# Interface mutations in a nanobody designed against a KTSC domain

The target was a KTSC domain-containing protein from Pseudomonadota, represented by a sequence that may be a single domain of it. Its binding site was formed by β-strands and adjoining loops.

Target sequence: MEMNYVDSKSVDQIGYDEETSECHVIFKKSGHYVYSEVIPDVWEQFQNADSKGIFVNEEFKKKAYPCRKL

Starting binder, a nanobody (VHH) of 120 residues: DVQLVESGGGLVQPGGSLRLSCAASGFISGIEIMGWFRQAPGKEREFIGSILVRSGTTVYAVSEKGRFTISRDNSKNTLYLQMNSLRPEDTAVYYCAAEVKRRGIATNYWGQGTLVTVSS

In silico complex, binder last:
């Protein structure tokens, strides 16, 4: 799994584990979050999103993706 | 349940190095992520970095890139934080944390913290 830095107010890094279908999000203040059941198409949309913070809220949070954090 | 015990904190001069340890015990087979946080007086707790136990993948906060290294000894169930080129602003209580998954439920556990003071 490879982590990528992003230009966002709230999100620092994003990554995807194809073997587990897990999307990793490192928030600048909140730490390390993992969203499960993220299919590759959704991951590609996330990578290409203009706002990573808005995407997290509208896709992962509003659609209630399973989530865990450190 | 999981117990985390940090050690290795202390007083160090600017430019010095410290290695912190976090020994994990108890239900360690469920540990999925381990990480380091710190909290300086009057500040919010700050993420330093984490390690995915299964793959060994490490992630660092941007501000800590290059000075701090996270590693884990699987045989000892011990997480390490190597801190180099320490500065007075690194003075904080350093916490080890673990995310433990059991029966599909994730629970976080925290150590007691170890104080690092960087002062001339």
């Amino acid at each position: 799994m490879e982590m990528n830095y992003v230009d966002s107010k709230s999100v620092d890094q994003i990554g995807y584990d194809e073997e587990t279908s897990e999307c990793h999000v490192i928030f600048k203040k909140s730490g390390h979050y993992v969203y499960s059941e993220v299919i590759p198409d959704v991951w590609e949309q996330f990578q290409n999103a203009d706002s990573k913070g808005i995407f997290v809220n509208e896709e992962f949070k509003k659609k209630a993706y399973p989530c865990r954090k450190l | 349940d999981v117990q985390l015990v940090e050690s290795g904190g202390g007083l160090v001069q600017p430019g010095g190095s410290l290695r912190l340890s976090c020994a994990a015990s108890g239900f360690i087979s469920g540990i999925e992520i381990m990480g380091w946080f710190r909290q300086a007086p009057g500040k919010e707790r700050e993420f330093i970095g984490s390690i995915l136990v299964r793959s060994g993948t490490t992630v660092y906060a941007v501000s800590e890139k290059g000075r701090f290294t996270i590693s884990r000894d699987n045989s000892k169930n011990t997480l390490y934080l190597q801190m180099n080129s320490l500065r007075p602003e690194d003075t904080a209580v350093y916490y080890c944390a673990a995310e433990v998954k059991r029966r599909g439920i994730a629970t976080n556990y925290w150590g007691q913290g170890t104080l690092v003071t960087v002062s001339s």

On the target, the strands presented D12, Q13, D17, H24, I26, H32, V34, R68 and K69, while the loops supplied M1, M3, Y5, E19, T20, G31 and the C-terminal L70. Residues are numbered sequentially along each chain, without an antibody numbering scheme.

All structures and outcomes are in silico predictions from a model of the interface, and none was measured. In each round, mutations were made in the best design so far, termed the template, and the variant was compared with it.

## 1. I33Q/G35W

For I33Q/G35W, both in CDR1, the model expected binding to fall sharply. In the template, binder I33 rested against target H32 and L70, while binder G35 only grazed L70. The variant could not be placed reliably on the target, so its contacts were unknown. A polar glutamine may have spoiled the nonpolar packing, or tryptophan may have lacked room, but the pair did not separate these effects. The starting design remained the template.

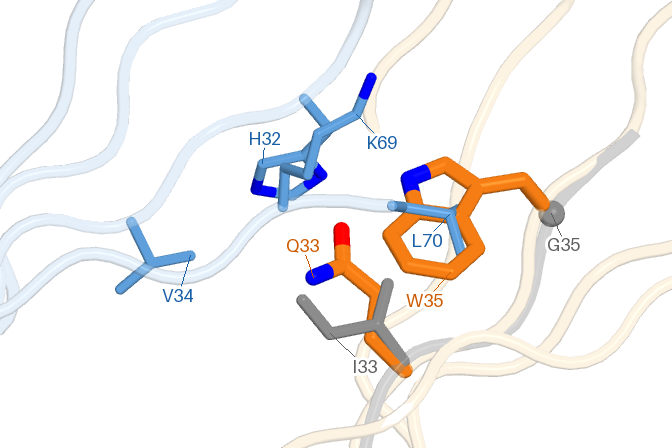
I33Q/G35W laid onto the template's pose near target H32, V34, K69 and L70, with old side chains in gray, new ones in orange and target residues in blue. These views use one predicted model apiece and draw its polar contacts as dashes; the description keeps to bonds found in a majority of the models.

## 2. I33R/A106Q

It would seem that I33R/A106Q left predicted affinity for the target much lower. The pair replaced the CDR1 isoleucine lying against target H32 and L70 and a CDR3 alanine lying against target R68. No dependable pose emerged. Both mutations put longer, polar side chains at packing positions, and the arginine added positive charge near a basic stretch of the target. Either could have been responsible, and neither was kept.

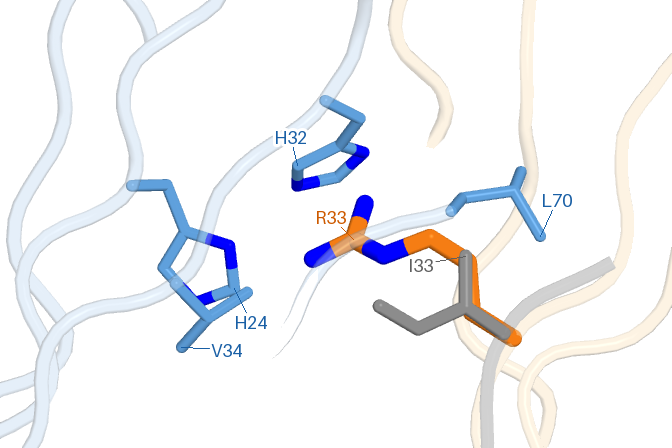
I33R laid onto the template's pose, with target H24, H32, V34 and L70.

## 3. T57I

The T57I variant was predicted to bind about as strongly as the template. In CDR2, threonine had only brushed target M1, whereas isoleucine packed against it. A nonpolar side chain suits methionine, but contact with a potentially mobile chain terminus may be worth little. The template kept T57.

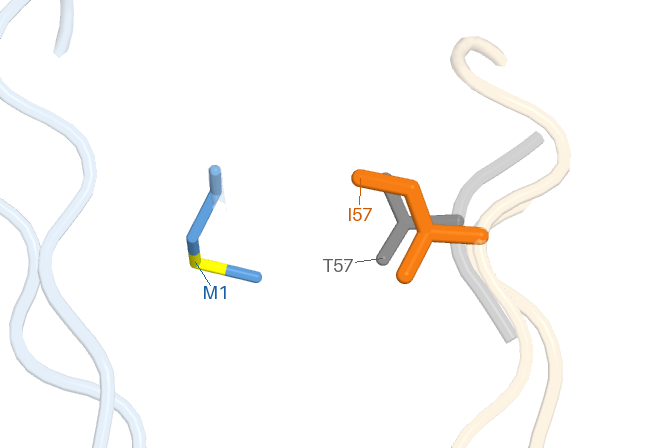
T57I beside target M1.

## 4. E99V

By prediction, E99V rendered the binder more potent than the template at binding the target. The CDR3 glutamate had lain against target R68 and formed a salt bridge with it. Valine gave up the charge pair, preserved the packing and also reached target L70. A compact hydrophobic group probably suited the leucine and the aliphatic stem of the arginine better than a carboxylate, which is costly to withdraw from water. E99V was carried forward.

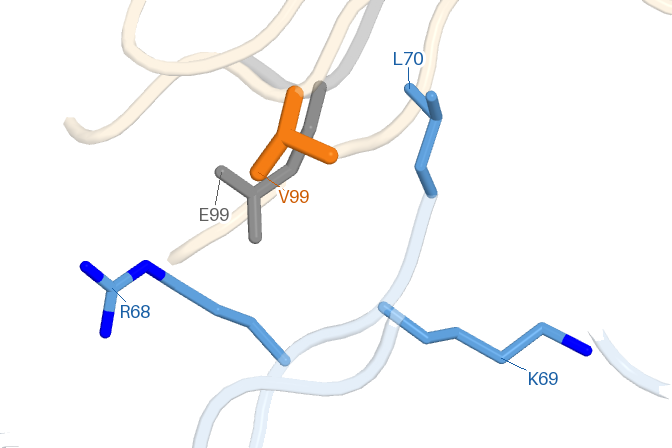
E99V with target R68, K69 and L70.

## 5. L52H

L52H left the binder's modelled hold on the target far looser than the template's. The CDR2 leucine had rested on target H24, and with histidine in its place the model found no convincing arrangement of the complex. The rigid, polar imidazole was presumably a poor substitute for an aliphatic surface against the target's ring. The mutation was discarded.

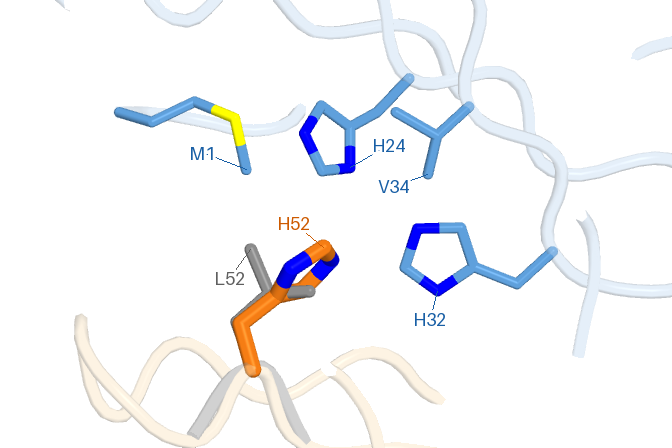
L52H laid onto the template's pose, with target M1, H24, H32 and V34.

## 6. G35N

The predicted affinity of the G35N variant sank well below that of the template. Glycine at this CDR1 position made only marginal contact with target L70, and the asparagine variant yielded no trustworthy pose. Since glycine has no side chain, its contribution may have been the space it left for the target's leucine. G35 was retained.

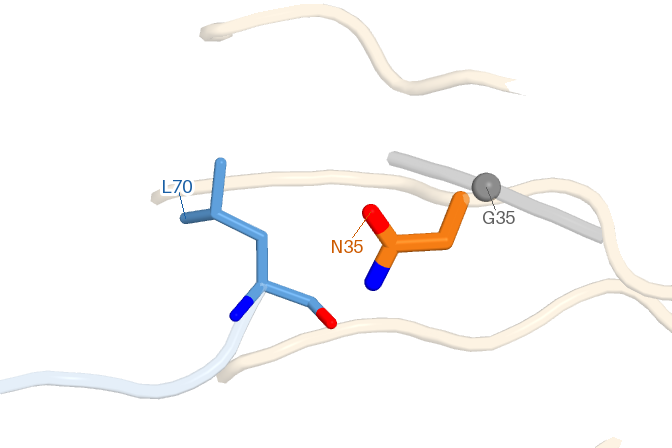
G35N beside target L70.

## 7. K101M

For K101M, in CDR3, the model expected binding to rise. Lysine had held a positive charge close to target R68, whereas methionine packed against that residue. Exchanging a cation for a neutral chain of similar reach probably relieved repulsion while adding nonpolar contact. Elsewhere, binder E32 came near the like-charged target E22, which did not cancel the benefit. K101M joined E99V in the template.

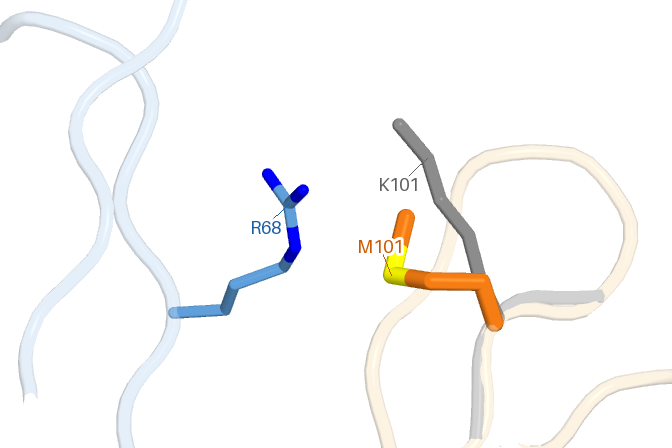
K101M beside target R68.

## 8. G35E

G35E appeared to leave computed affinity for the target far lower. Where the CDR1 glycine had just reached target L70, glutamate gave a complex too uncertain to interpret. Both its bulk and its charge would be expected to sit badly beside a leucine, although the result with neutral asparagine suggested that charge was not needed for a loss. The template was unchanged.

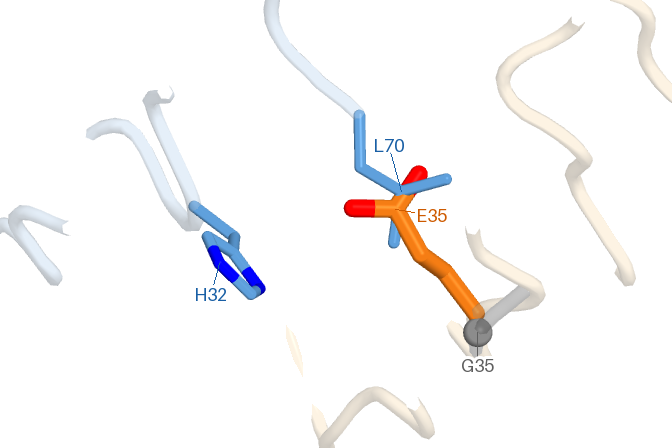
G35E laid onto the template's pose, with target H32 and L70.

## 9. G35A

According to the model, the G35A variant probably bound much less strongly. Alanine, like glycine, only skimmed target L70, so its own contacts did not explain the result. Elsewhere, binder A97 lost its packing with target L70 and binder E32 its packing with target R68, while binder V59 gained contact with target M3. These shifts suggested that even a methyl group at this CDR1 position disturbed the seating of the target's C-terminus. Glycine again stayed.

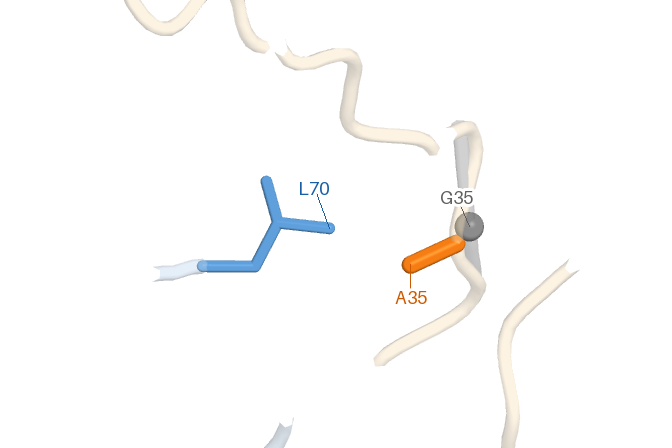
G35A beside target L70.

## 10. E32W

Relative to the template, E32W was predicted to render the binder far less potent at binding the target. Although close to the acidic target E22, this CDR1 glutamate had both packed against target R68 and formed a salt bridge with it. The tryptophan variant had no reliable pose. Loss of the charge pair, the bulk of the indole, or both could have accounted for the decline, and the mutation was dropped.

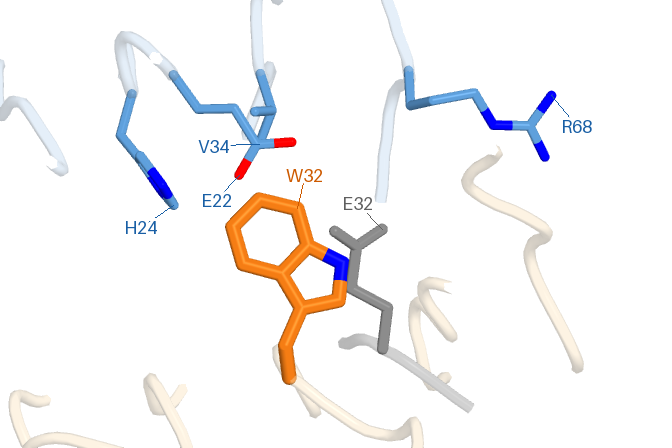
E32W with target E22, H24, V34 and R68.

## 11. E32D/L52V

E32D/L52V left the binder's predicted hold on the target tighter than the template's. In CDR1, aspartate kept the salt bridge to target R68, though not the packing, and was no longer close to target E22. In CDR2, valine maintained the contact with target H24, while nearby binder T57 now packed against target M1 and formed a hydrogen bond to its backbone.

Each mutation shortened a side chain while preserving its chemistry. The shorter acid may have eased repulsion, and the smaller aliphatic group may have let CDR2 settle closer, but neither was tested alone. Both entered the template.

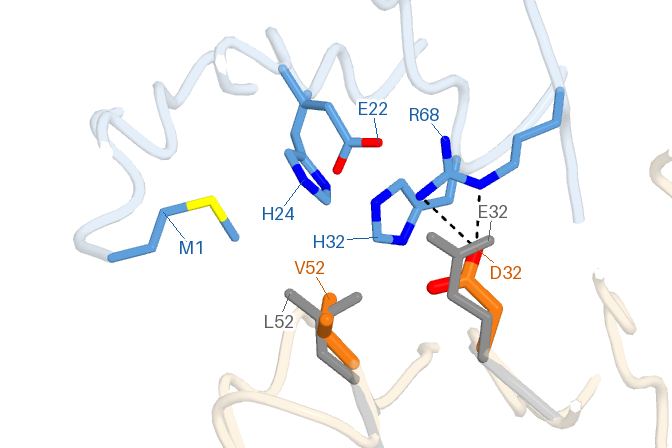
E32D/L52V with target M1, E22, H24, H32 and R68.

## 12. I33T

The I33T variant's computed affinity dropped far below the template's. Isoleucine in CDR1 had spanned target H32 and L70, but threonine reached only L70, and binder A97 also lost its contact with that leucine. Threonine retains β-branching but is smaller and more polar, so this single mutation suggested that the position needed isoleucine's larger hydrophobic surface. I33 was kept.

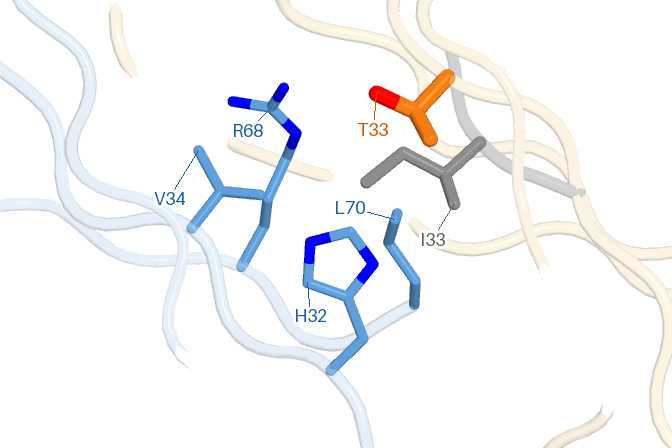
I33T with target H32, V34, R68 and L70.

## 13. V59W

For V59W, in CDR2, the model expected binding to fall. Valine had sat against target M3 and I26. Tryptophan kept those partners and extended to target M1, Q13, I14, G15, H24 and H32. In addition, binder F47 met target I26, and binder V62 gained a backbone hydrogen bond to target D12.

However, binder V52 parted from target H24, and binder T57 lost its hydrogen bond to target M1. The large ring may have won its contacts by displacing its neighbours, giving a broader but poorer fit. It was not adopted.

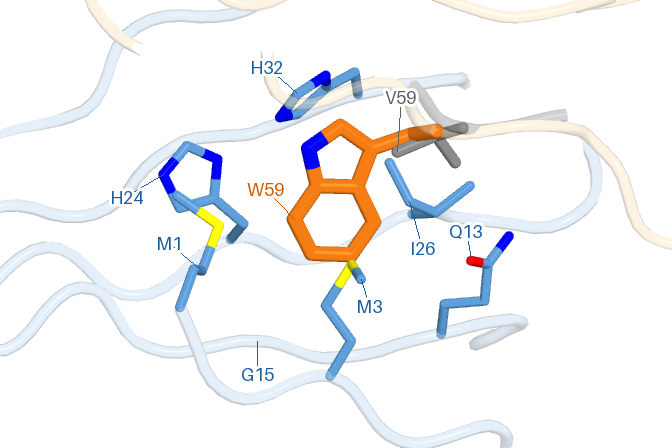
V59W with target M1, M3, Q13, G15, H24, I26 and H32.

## 14. I33S/A97M

It would seem that I33S/A97M left modelled affinity much lower. Binder I33 in CDR1 and A97 in CDR3 had both lain against target L70, with I33 also contacting target H32. The variant could not be positioned with confidence. Serine probably removed needed hydrophobic surface, as threonine had, and methionine may have crowded the leucine, but their separate effects were unresolved. The pair was set aside.

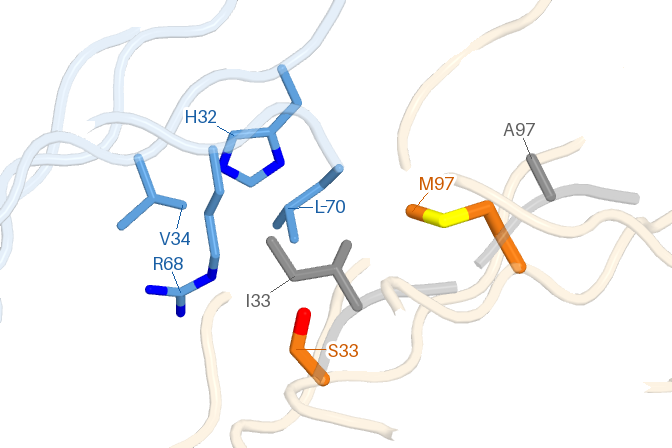
I33S/A97M with target H32, V34, R68 and L70.

## 15. T57F/A98K

The T57F/A98K variant was expected to bind less strongly than the template. In CDR2, phenylalanine covered target M1 and M3 but gave up threonine's hydrogen bond to the M1 backbone. In CDR3, lysine scarcely contacted target L70, like the alanine before it. Binder F47 and V99 gained packing with target I26 and K69, respectively, while binder V52 lost target H24. The missing hydrogen bond or a poorly accommodated lysine could each have outweighed the new packing. Neither mutation was kept.

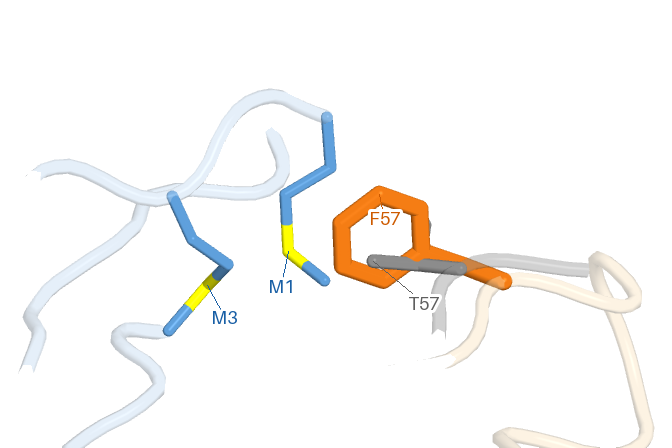
T57F with target M1 and M3.

## 16. V99L

V99L was predicted to leave the binder about as potent as the template at binding the target. Leucine kept the CDR3 contact with target R68 but exchanged target L70 for K69, suggesting that either aliphatic residue could serve. Binder F47 gained target I26 and binder V52 lost target H24. The same shifts had occurred in rounds 13 and 15, so they were unlikely to explain those declines alone. The template kept V99.

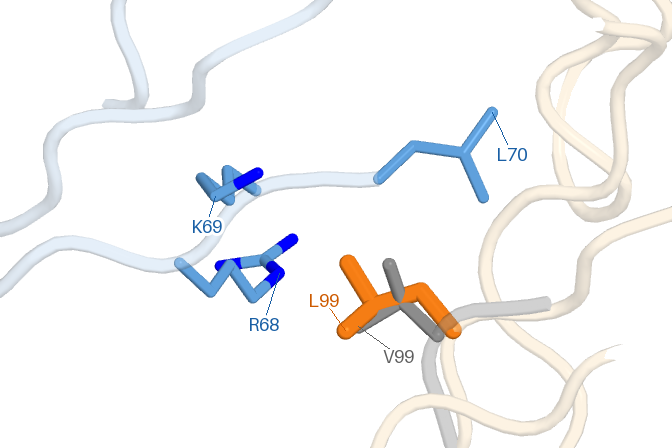
V99L with target R68, K69 and L70.

## The best design and the preferences of the target

The best design carried E32D/L52V/E99V/K101M, the combination reached in round 11. Its predicted binding was far better than that of the starting nanobody, and its interface was modelled with confidence.

Final sequence: DVQLVESGGGLVQPGGSLRLSCAASGFISGIDIMGWFRQAPGKEREFIGSIVVRSGTTVYAVSEKGRFTISRDNSKNTLYLQMNSLRPEDTAVYYCAAVVMRRGIATNYWGQGTLVTVSS

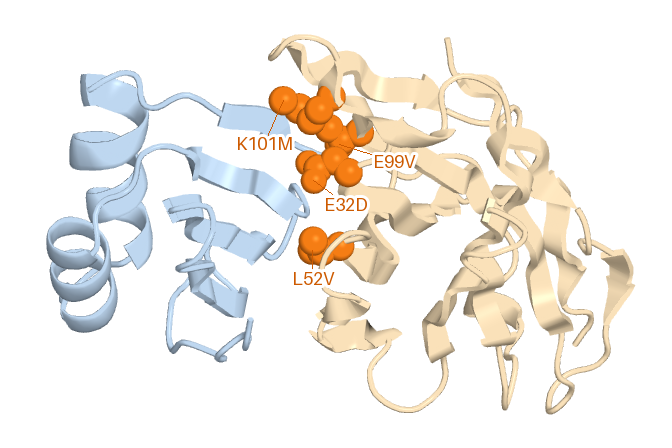
The whole final complex, with the target in pale blue, the binder in pale orange and the side chains of E32D/L52V/E99V/K101M as orange spheres.

Around target L70, the predictions favored a close hydrophobic fit, supplied by binder I33, F37, A97 and V99, with glycine at position 35. Around target R68, they favored a short acid at binder position 32 together with nonpolar packing from V99 or L99, M101 and A106. Binder N108 added a hydrogen bond to the backbone of target K69.

In CDR2, the predictions favored modest aliphatic side chains, with V52 against target H24 and V59 against target M3 and I26. Binder T57 engaged target M1, although isoleucine had done about as well in an earlier template. Other contacts were present but untested: binder R54 formed salt bridges with target D17 and E19, binder S50 and the backbone at Y60 took part in hydrogen bonds with target H32 and Q13, framework F47 lay against target G31 and H32, and framework V62 met target Y5.

The predictions argued against adding any side chain at binder position 35, against polar residues at 33, and against tryptophan at 32 or 59, histidine at 52, glutamate at 99 and lysine at 101. Overall, they favored side chains matched in size and charge to the local target surface over larger ones that merely touched more of it.